# Minibinder design against Bacillales endonuclease IV

The target was endonuclease IV, a DNA repair enzyme, from Bacillales; the sequence may represent a single domain.

Target sequence: MNLIKSLESTGLKVVHVNDSKNDRGAQKDRHENIGFGYIGFDALNYIVHHDSFKDIPKILETPYVGEDKKKKKPPYKLEIEMLKQQHFDPELKNKVMQQ

The design was an 83-residue minibinder.

Starting sequence: QSLDFFAFDEEDEDDKDIPLLENGEEVEFGSSPSDARKAAKAYAEVAKKASPKKRRRIKRRLKYNYRKAGLSESEVDKYIPDQ

Backbone model:
Amino acid sequence: MNLIKSLESTGLKVVHVNDSKNDRGAQKDRHENIGFGYIGFDALNYIVHHDSFKDIPKILETPYVGEDKKKKKPPYKLEIEMLKQQHFDPELKNKVMQQ
Amino acid sequence: QSLDFFAFDEEDEDDKDIPLLENGEEVEFGSSPSDARKAAKAYAEVAKKASPKKRRRIKRRLKYNYRKAGLSESEVDKYIPDQ
Repeated sequence: MNLIKSLESTGLKVVHVNDSKNDRGAQKDRHENIGFGYIGFDALNYIVHHDSFKDIPKILETPYVGEDKKKKKPPYKLEIEMLKQQHFDPELKNKVMQQ
Repeated sequence: QSLDFFAFDEEDEDDKDIPLLENGEEVEFGSSPSDARKAAKAYAEVAKKASPKKRRRIKRRLKYNYRKAGLSESEVDKYIPDQ
């Protein structure tokens, strides 16, 4: 039984879509913007577009972008568009700051 | 079929209002009962991991959204129990 079919049988209600700042095995998972962490864009994109999850809401909990906490901006519109286009954009964080 | 995306900044520690987002845009209050319920179900999962303070704020925002959509606010209590 593959992992996707096992998740279907448990009645999954949401899919959490985040990259990670942490290497495998860390005790605390710190989220990273999509494609900028250790999970990577291709794996996240595969999960988001898998037929088993197409009707299940995806929740991004990725951090706001910016070095100054009073000037941080939400990445979500651009991250979502990147996932819908299915192409990683290495300029995403720069584009977030220019929106 | 479109993909439904929601978002939440878990690292915000300043006790600010937590925006309800759908597809990268703030959810418009009073839109439709269907949209309000989708947001509630998604944000209920976010609330399970949130600090007690953020959990209460998510719940408050969802109840306001329900009221504007003409839904019973008590339905939110079922998704997000107190404390």

The site centred on the target's Lys58–Ile59–Leu60 strand, flanked by helices carrying Val48, Tyr76 and Ile80 and loops carrying His31, Glu61 and Tyr64. The binder's first strand paired with it through backbone hydrogen bonds. All structures and outcomes here were predicted by computer, and none was measured.

Each candidate was compared with the parent sequence, the best design up to that point.

## F8R/K41M/A42Y/K49N

The binder's Phe8 had shared a backbone hydrogen bond with target Leu60, and its Ala42 rested on target Ile59; neither lysine made steady contact. The candidate ranked lower and was dropped. No reliable complex emerged; tyrosine may have crowded the space alanine had filled, but that was not tested alone.

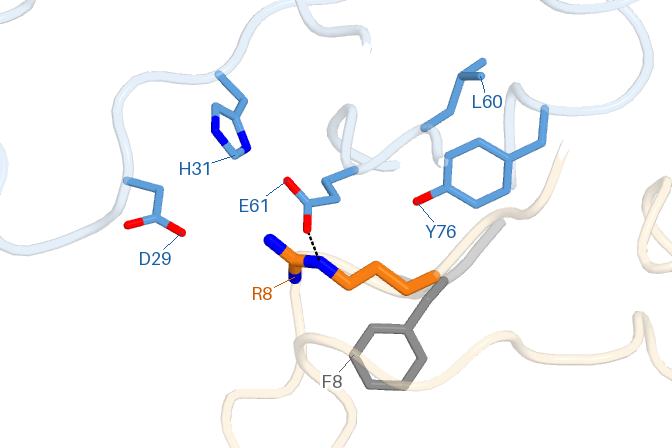
F8R, with the old side chain gray, the new one orange, and target residues including Leu60 and Glu61 blue. Dashes in these pictures mark polar contacts in a single prediction; the text goes by what most predictions agree on, which may be fewer bonds.

## E45D

Glu45, in the binder's first helix, lay against target Val14. Shortening it was expected to hurt, and the binder's placement became uncertain. Since the charge was unchanged, lost reach or aspartate's poorer fit in helices was the likelier cause.

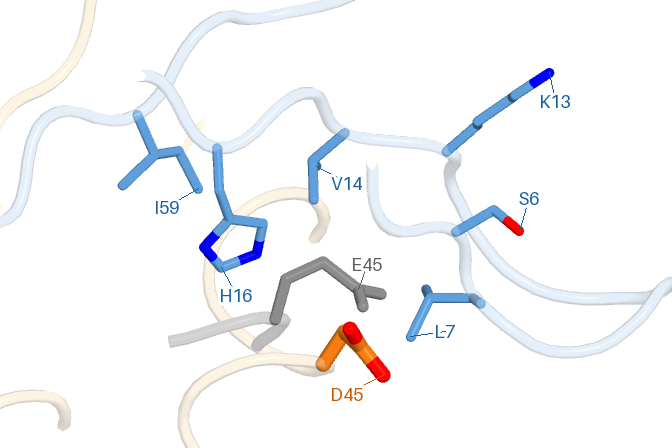
E45D near target Lys13, Val14 and His16.

## L3H/F5L/E10D/E45R

On the binder, Leu3 grazed target Val48 and His49, Phe5 nestled among target Val48, Leu60, Ile80 and Leu83, Glu10 hydrogen-bonded to target His31, and Glu45 touched target Val14. Predicted affinity was lower, with no dependable pose. Leucine may have underfilled the hydrophobic pocket, though any of the replacements could have contributed.

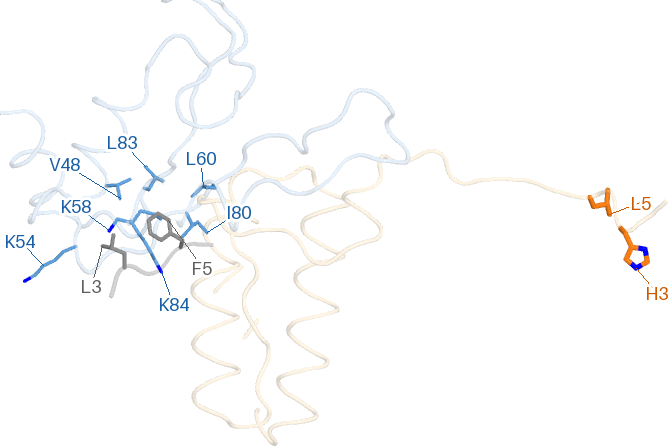
F5L and L3H laid onto the earlier pose, near target Val48, Lys58, Leu60 and Ile80.

## F6Y/E10D/G30F/Y43F

The binder's Phe6 touched target Pro57 and paired with the target strand, while its Glu10 bonded to target His31 but sat near the like-charged Glu61. Binder Gly30 and Tyr43 had no lasting contacts. This candidate was predicted to bind better and became the parent sequence.

Tyr6 kept the old contacts and added target Ile59, which Phe43 also brushed. Asp10 touched the target only lightly, and Phe30 stayed clear. Broader packing or eased repulsion may have helped, but the credit could not be divided.

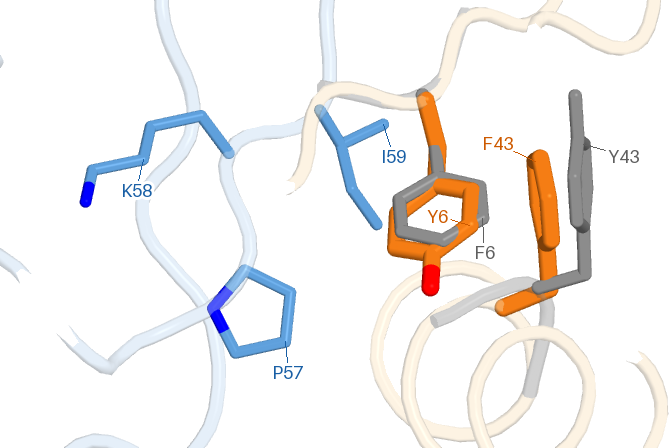
F6Y and Y43F beside target Pro57, Lys58 and Ile59.

## D9E

Asp9, in the loop after the binder's strand, leaned on target Tyr64. The replacement ranked higher and was carried forward. Glu9 kept that contact, and binder Glu13 gained a hydrogen bond to the Tyr64 backbone, although binder Glu25 lost its salt bridge to target Lys77. The longer side chain may have let the loop settle differently.

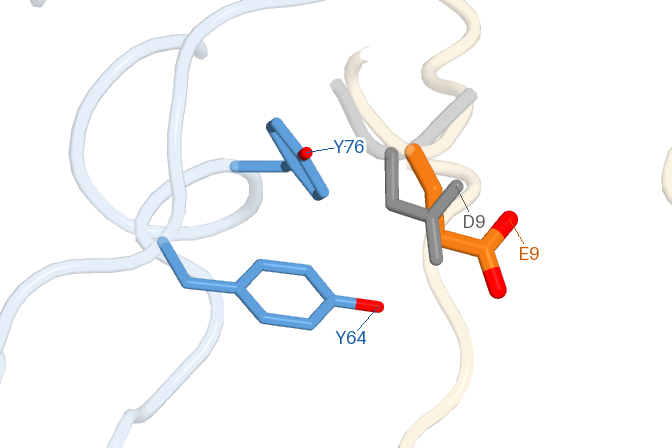
D9E with target Tyr64 and Tyr76.

## D4N

Binder Asp4 was hydrogen-bonded to target Lys58, backbone to backbone. With the neutral amide, predicted affinity fell. The bond survived and the bridge to target Lys77 returned, but binder Phe43 slipped off target Ile59. These shifts did not clearly explain the result.

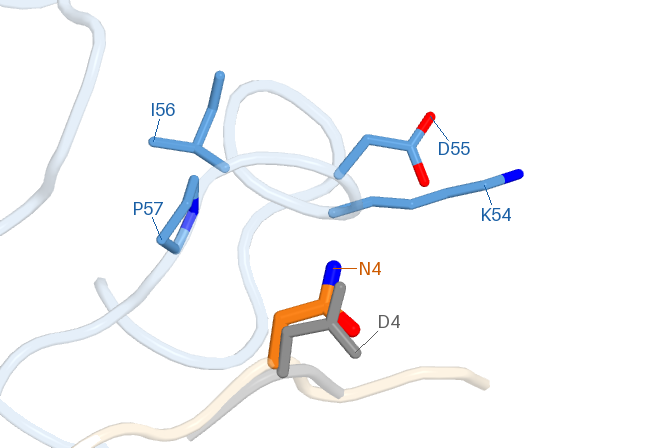
D4N near target Lys54, Asp55 and Pro57.

## S31V

Ser31 sat in a binder loop without steady target contact. Valine there was expected to hurt. It made no contact either, but binder Glu13 stopped packing against target Tyr64, suggesting an indirect effect on loop shape.

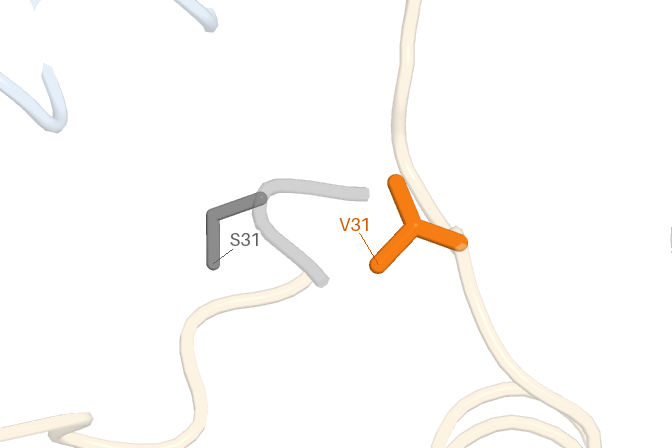
S31V, with the old binder laid onto the new pose and no target residue close enough to draw.

## Y6D

The binder's Tyr6 covered target Pro57 and Ile59 while its backbone bonded to target Lys58 and Leu60. The candidate ranked far lower and could not be placed reliably. Aspartate probably failed to cover this nonpolar patch, and it is also poorly suited to strands.

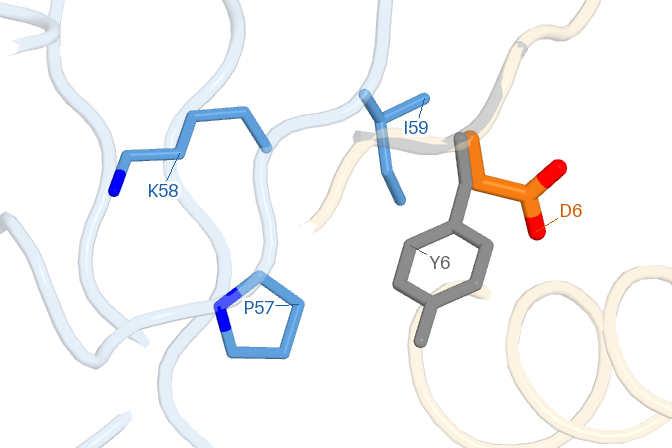
Y6D beside target Pro57, Lys58 and Ile59.

## Y6K/F8M/D17E/P19A

Besides Tyr6, this candidate replaced binder Phe8, whose backbone bonded to target Leu60 and Tyr76; Asp17, which grazed target Lys69; and Pro19, which touched target Tyr64. It was predicted to bind much worse, and no trustworthy pose remained. Losing the ring at position 6 again was a plausible cause, though not isolated here.

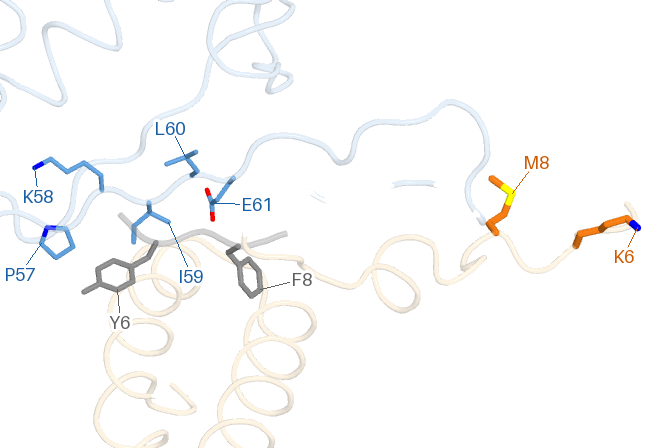
Y6K and F8M laid onto the earlier pose, along target Pro57 to Glu61.

## E13K/D17H/F29V/S31N

Binder Glu13 engaged target Tyr64 and formed a salt bridge with target Lys72. The binder's Asp17 skimmed target Lys69, its Phe29 met target Tyr76, and its Ser31 had no steady partner. Predicted affinity dropped. None of the new residues held a contact, and reversing the charge opposite Lys72 may have been part of the cost.

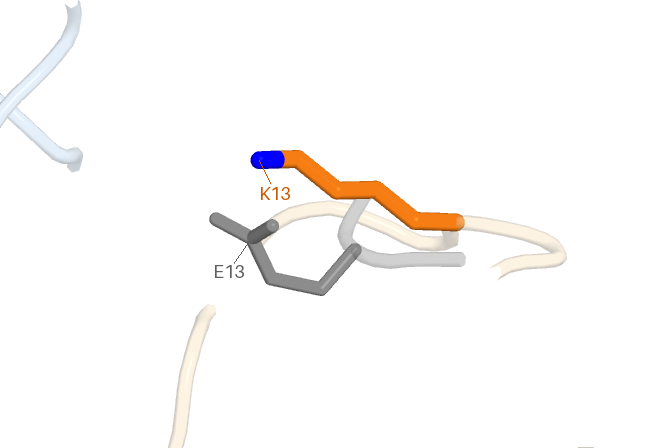
E13K, with the old binder laid onto the new pose and no target residue within drawing range.

## E9N/D17A/A42N/F43L

The binder's Glu9, Ala42 and Phe43 rested on target Tyr64, Pro57 and Ile59, respectively, and its Asp17 just reached target Lys69. Together the replacements were expected to hurt. Asn9 and Asn42 kept their partners, but Ala17 lost touch and Leu43 only brushed Ile59. Binder Glu13 also let go of target Tyr64 and Lys72, which may have mattered as much as the direct losses.

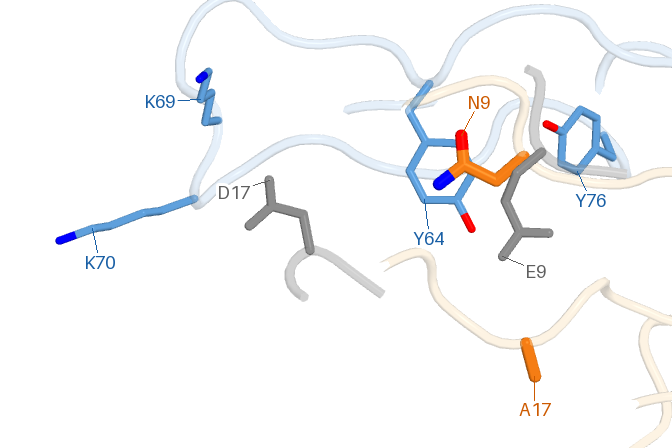
E9N and D17A near target Tyr64, Lys69 and Tyr76.

## Y6F/E9D/E13N/F29Y

Binder Tyr6 and Glu9, on target Pro57/Ile59 and Tyr64, reverted to their starting identities. Also replaced were binder Glu13, which held target Tyr64 and Lys72, and Phe29, on target Tyr76. The candidate ranked lower. Asp9 stayed on Tyr64, but Phe6 no longer reached Ile59, and Asn13 and Tyr29 lacked steady contacts, so several losses probably added up.

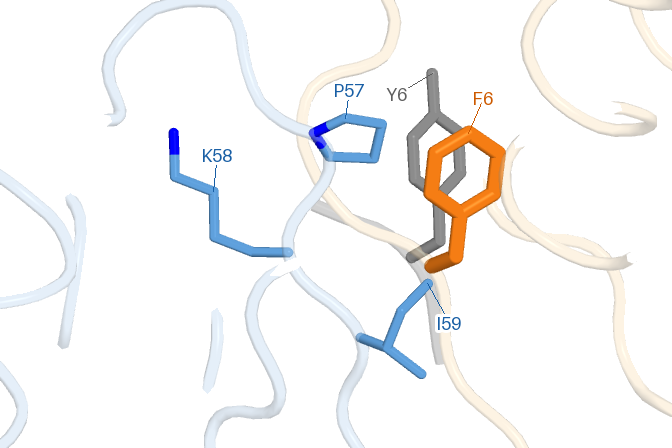
Y6F next to target Pro57, Lys58 and Ile59.

## L3I/E9L/D17N/K54E

The binder's Leu3 lay loosely by target Val48 and His49, its Glu9 on target Tyr64, and its Asp17 near target Lys69. Lys54, in the binder's second helix, formed a salt bridge with target Glu61. Predicted affinity was far lower, without a credible pose. Turning that bridge into a pair of acids was one possible reason.

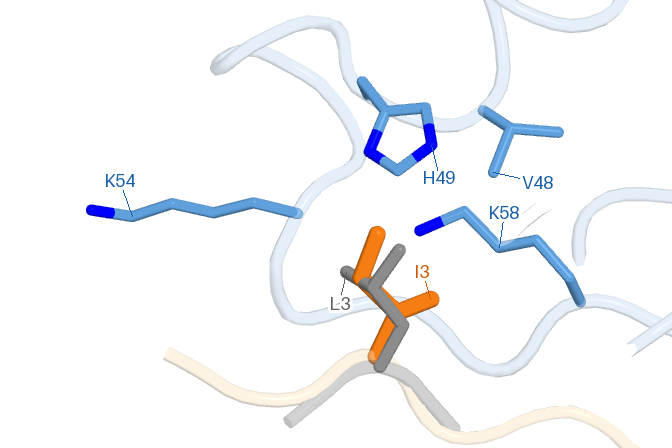
L3I near target Val48, His49, Lys54 and Lys58.

## E28L

Glu28, a binder loop residue, had no stable partner on the target. The leucine version was predicted to bind worse. It too stayed out of contact, and the interface offered no explanation.

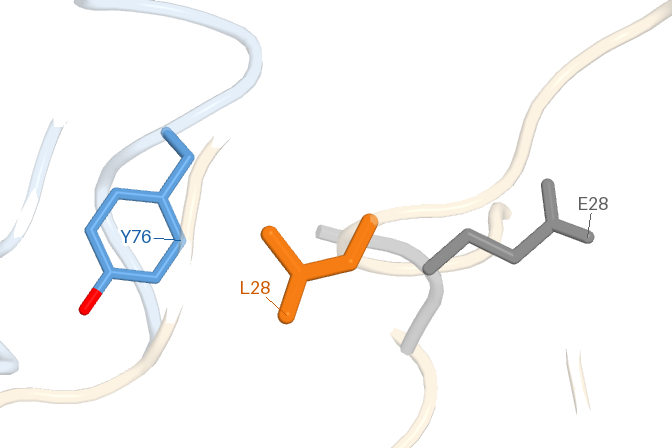
E28L with target Tyr76.

## A7Q

Ala7, in the binder's strand, sat against target Tyr76. Glutamine was expected to hurt greatly, and it left the complex poorly defined. A long polar side chain probably could not fit between the paired strands and the target's helix.

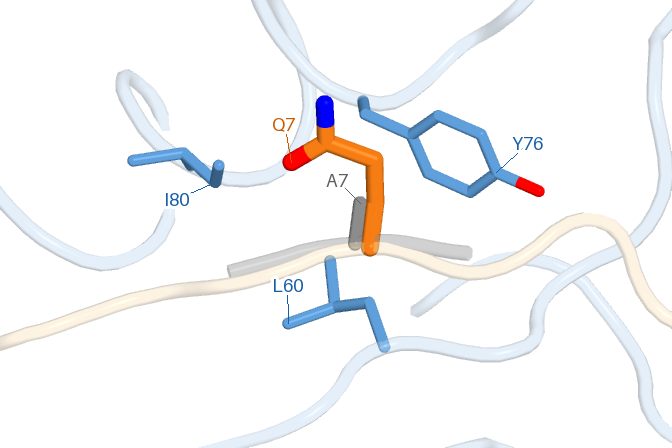
A7Q among target Leu60, Tyr76 and Ile80.

## L3I/D17N/F43Y/K54Q

Binder Leu3 and Asp17 made only glancing contacts, whereas its Phe43 lay on target Ile59 and its Lys54 paired with target Glu61. This candidate ranked far lower and had no convincing pose. It shared L3I, D17N and the loss of binder Lys54 with the L3I/E9L/D17N/K54E candidate, so the salt bridge remained only one suspect.

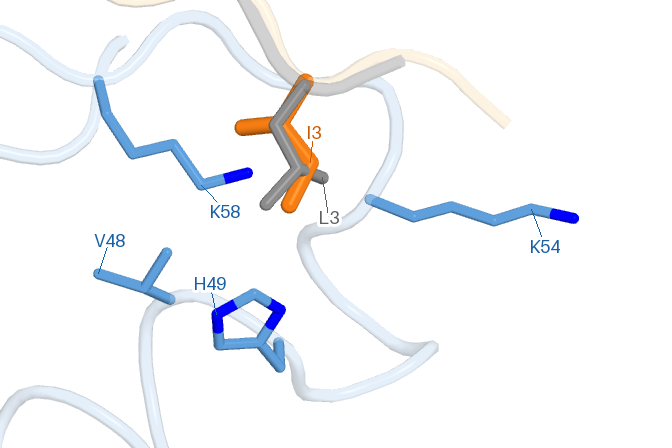
L3I beside target Val48, His49 and Lys58.

## S2N/D4N/F8M/E9P

Binder Ser2 had no steady contact. Its Asp4 bonded through the backbone to target Lys58, its Phe8 did so to target Leu60 and Tyr76, and its Glu9 touched target Tyr64. The combination was predicted to bind much better and became the parent sequence.

Asn4 and Met8 preserved the strand pairing, with Met8 now lying against target Glu61. Asn2 grazed target Lys54 and Pro9 grazed target Tyr76. Elsewhere, binder Leu3 gained a backbone bond to target Lys58 and binder Lys16 met target Tyr64, while binder Phe43 left target Ile59. Proline may have stiffened the strand's exit, but no replacement could be credited alone; D4N by itself had ranked lower.

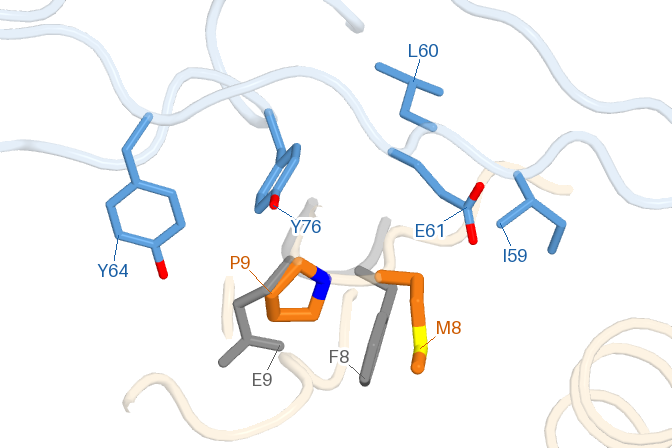
F8M and E9P near target Leu60, Glu61, Tyr64 and Tyr76.

## P9Q/D10V/E25D/K49R

The binder's Pro9 lightly touched target Tyr76, its Asp10 hydrogen-bonded to target His31, and its Glu25 bridged to target Lys77; its Lys49 had no regular partner. Predicted affinity fell sharply, and the binder shifted. Gln9 reached target Tyr64 and Arg49 stayed clear, but Val10 and Asp25 lost their predecessors' polar bonds. Binder Glu13's bridge to target Lys72 also broke, suggesting that the loops had lost several anchors at once.

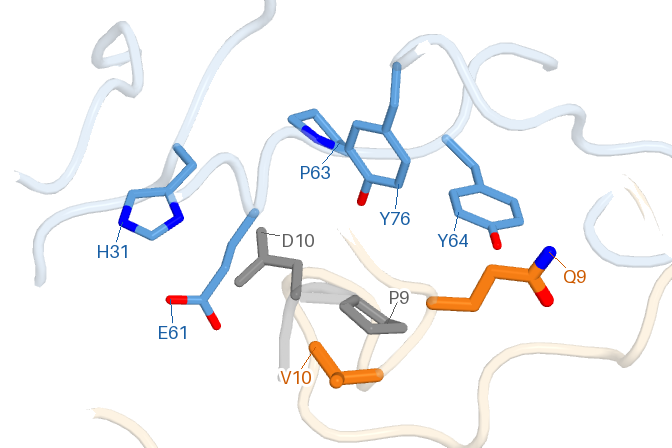
P9Q and D10V near target His31, Glu61 and Tyr64.

## E13N

Binder Glu13 lay on target Tyr64 and formed a salt bridge with target Lys72. The replacement ranked lower. Asn13 kept neither contact, probably because it was shorter and uncharged, and new packing by binder Pro9 and Leu21 evidently did not compensate.

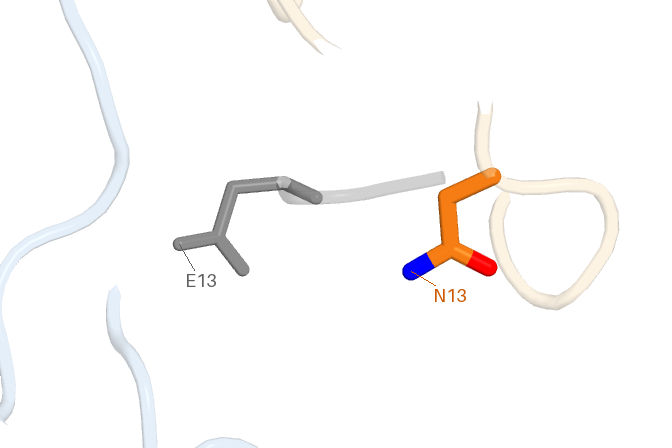
E13N, with the old binder laid onto the new pose and no target residue near enough to show.

## The resulting design

The best design was the S2N/D4N/F8M/E9P candidate, which differed from the start by S2N/D4N/F6Y/F8M/D9P/E10D/G30F/Y43F. It ranked far higher than the starting design, and its interface was predicted with confidence.

Final sequence: QNLNFYAMPDEDEDDKDIPLLENGEEVEFFSSPSDARKAAKAFAEVAKKASPKKRRRIKRRLKYNYRKAGLSESEVDKYIPDQ

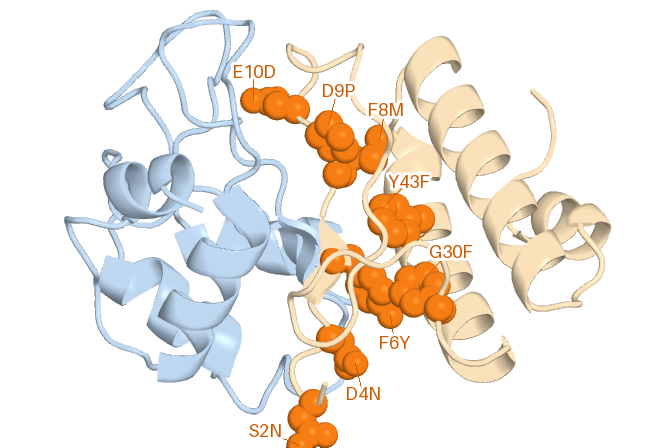
The whole final complex, with the target pale blue, the binder pale orange, and side chains that differ from the start as orange spheres.

## What the target wants

The predictions favored a binder strand paired with target Lys58 and Leu60 through binder positions 3, 4, 6 and 8. Along it, they favored an aromatic ring at position 6 over target Pro57 and Ile59, and a small alanine at 7 against target Tyr76. Phe5 filled the hydrophobic pocket around target Val48, Leu60 and Ile80, though it was never replaced alone. Met8 and Pro9 were supported only as part of a combination.

Around the strand, single replacements supported glutamate at binder 13, facing target Tyr64 and Lys72, and at binder 45, against target Val14. Less direct evidence favored keeping binder Asp10 for target His31, Glu25 for target Lys77, and Lys54 for target Glu61.

The predictions argued against a charged residue at binder 6, a long side chain at 7, and shortening the glutamates at 13 or 45. Even away from the interface, hydrophobic replacements at binder 28 and 31 lowered predicted affinity.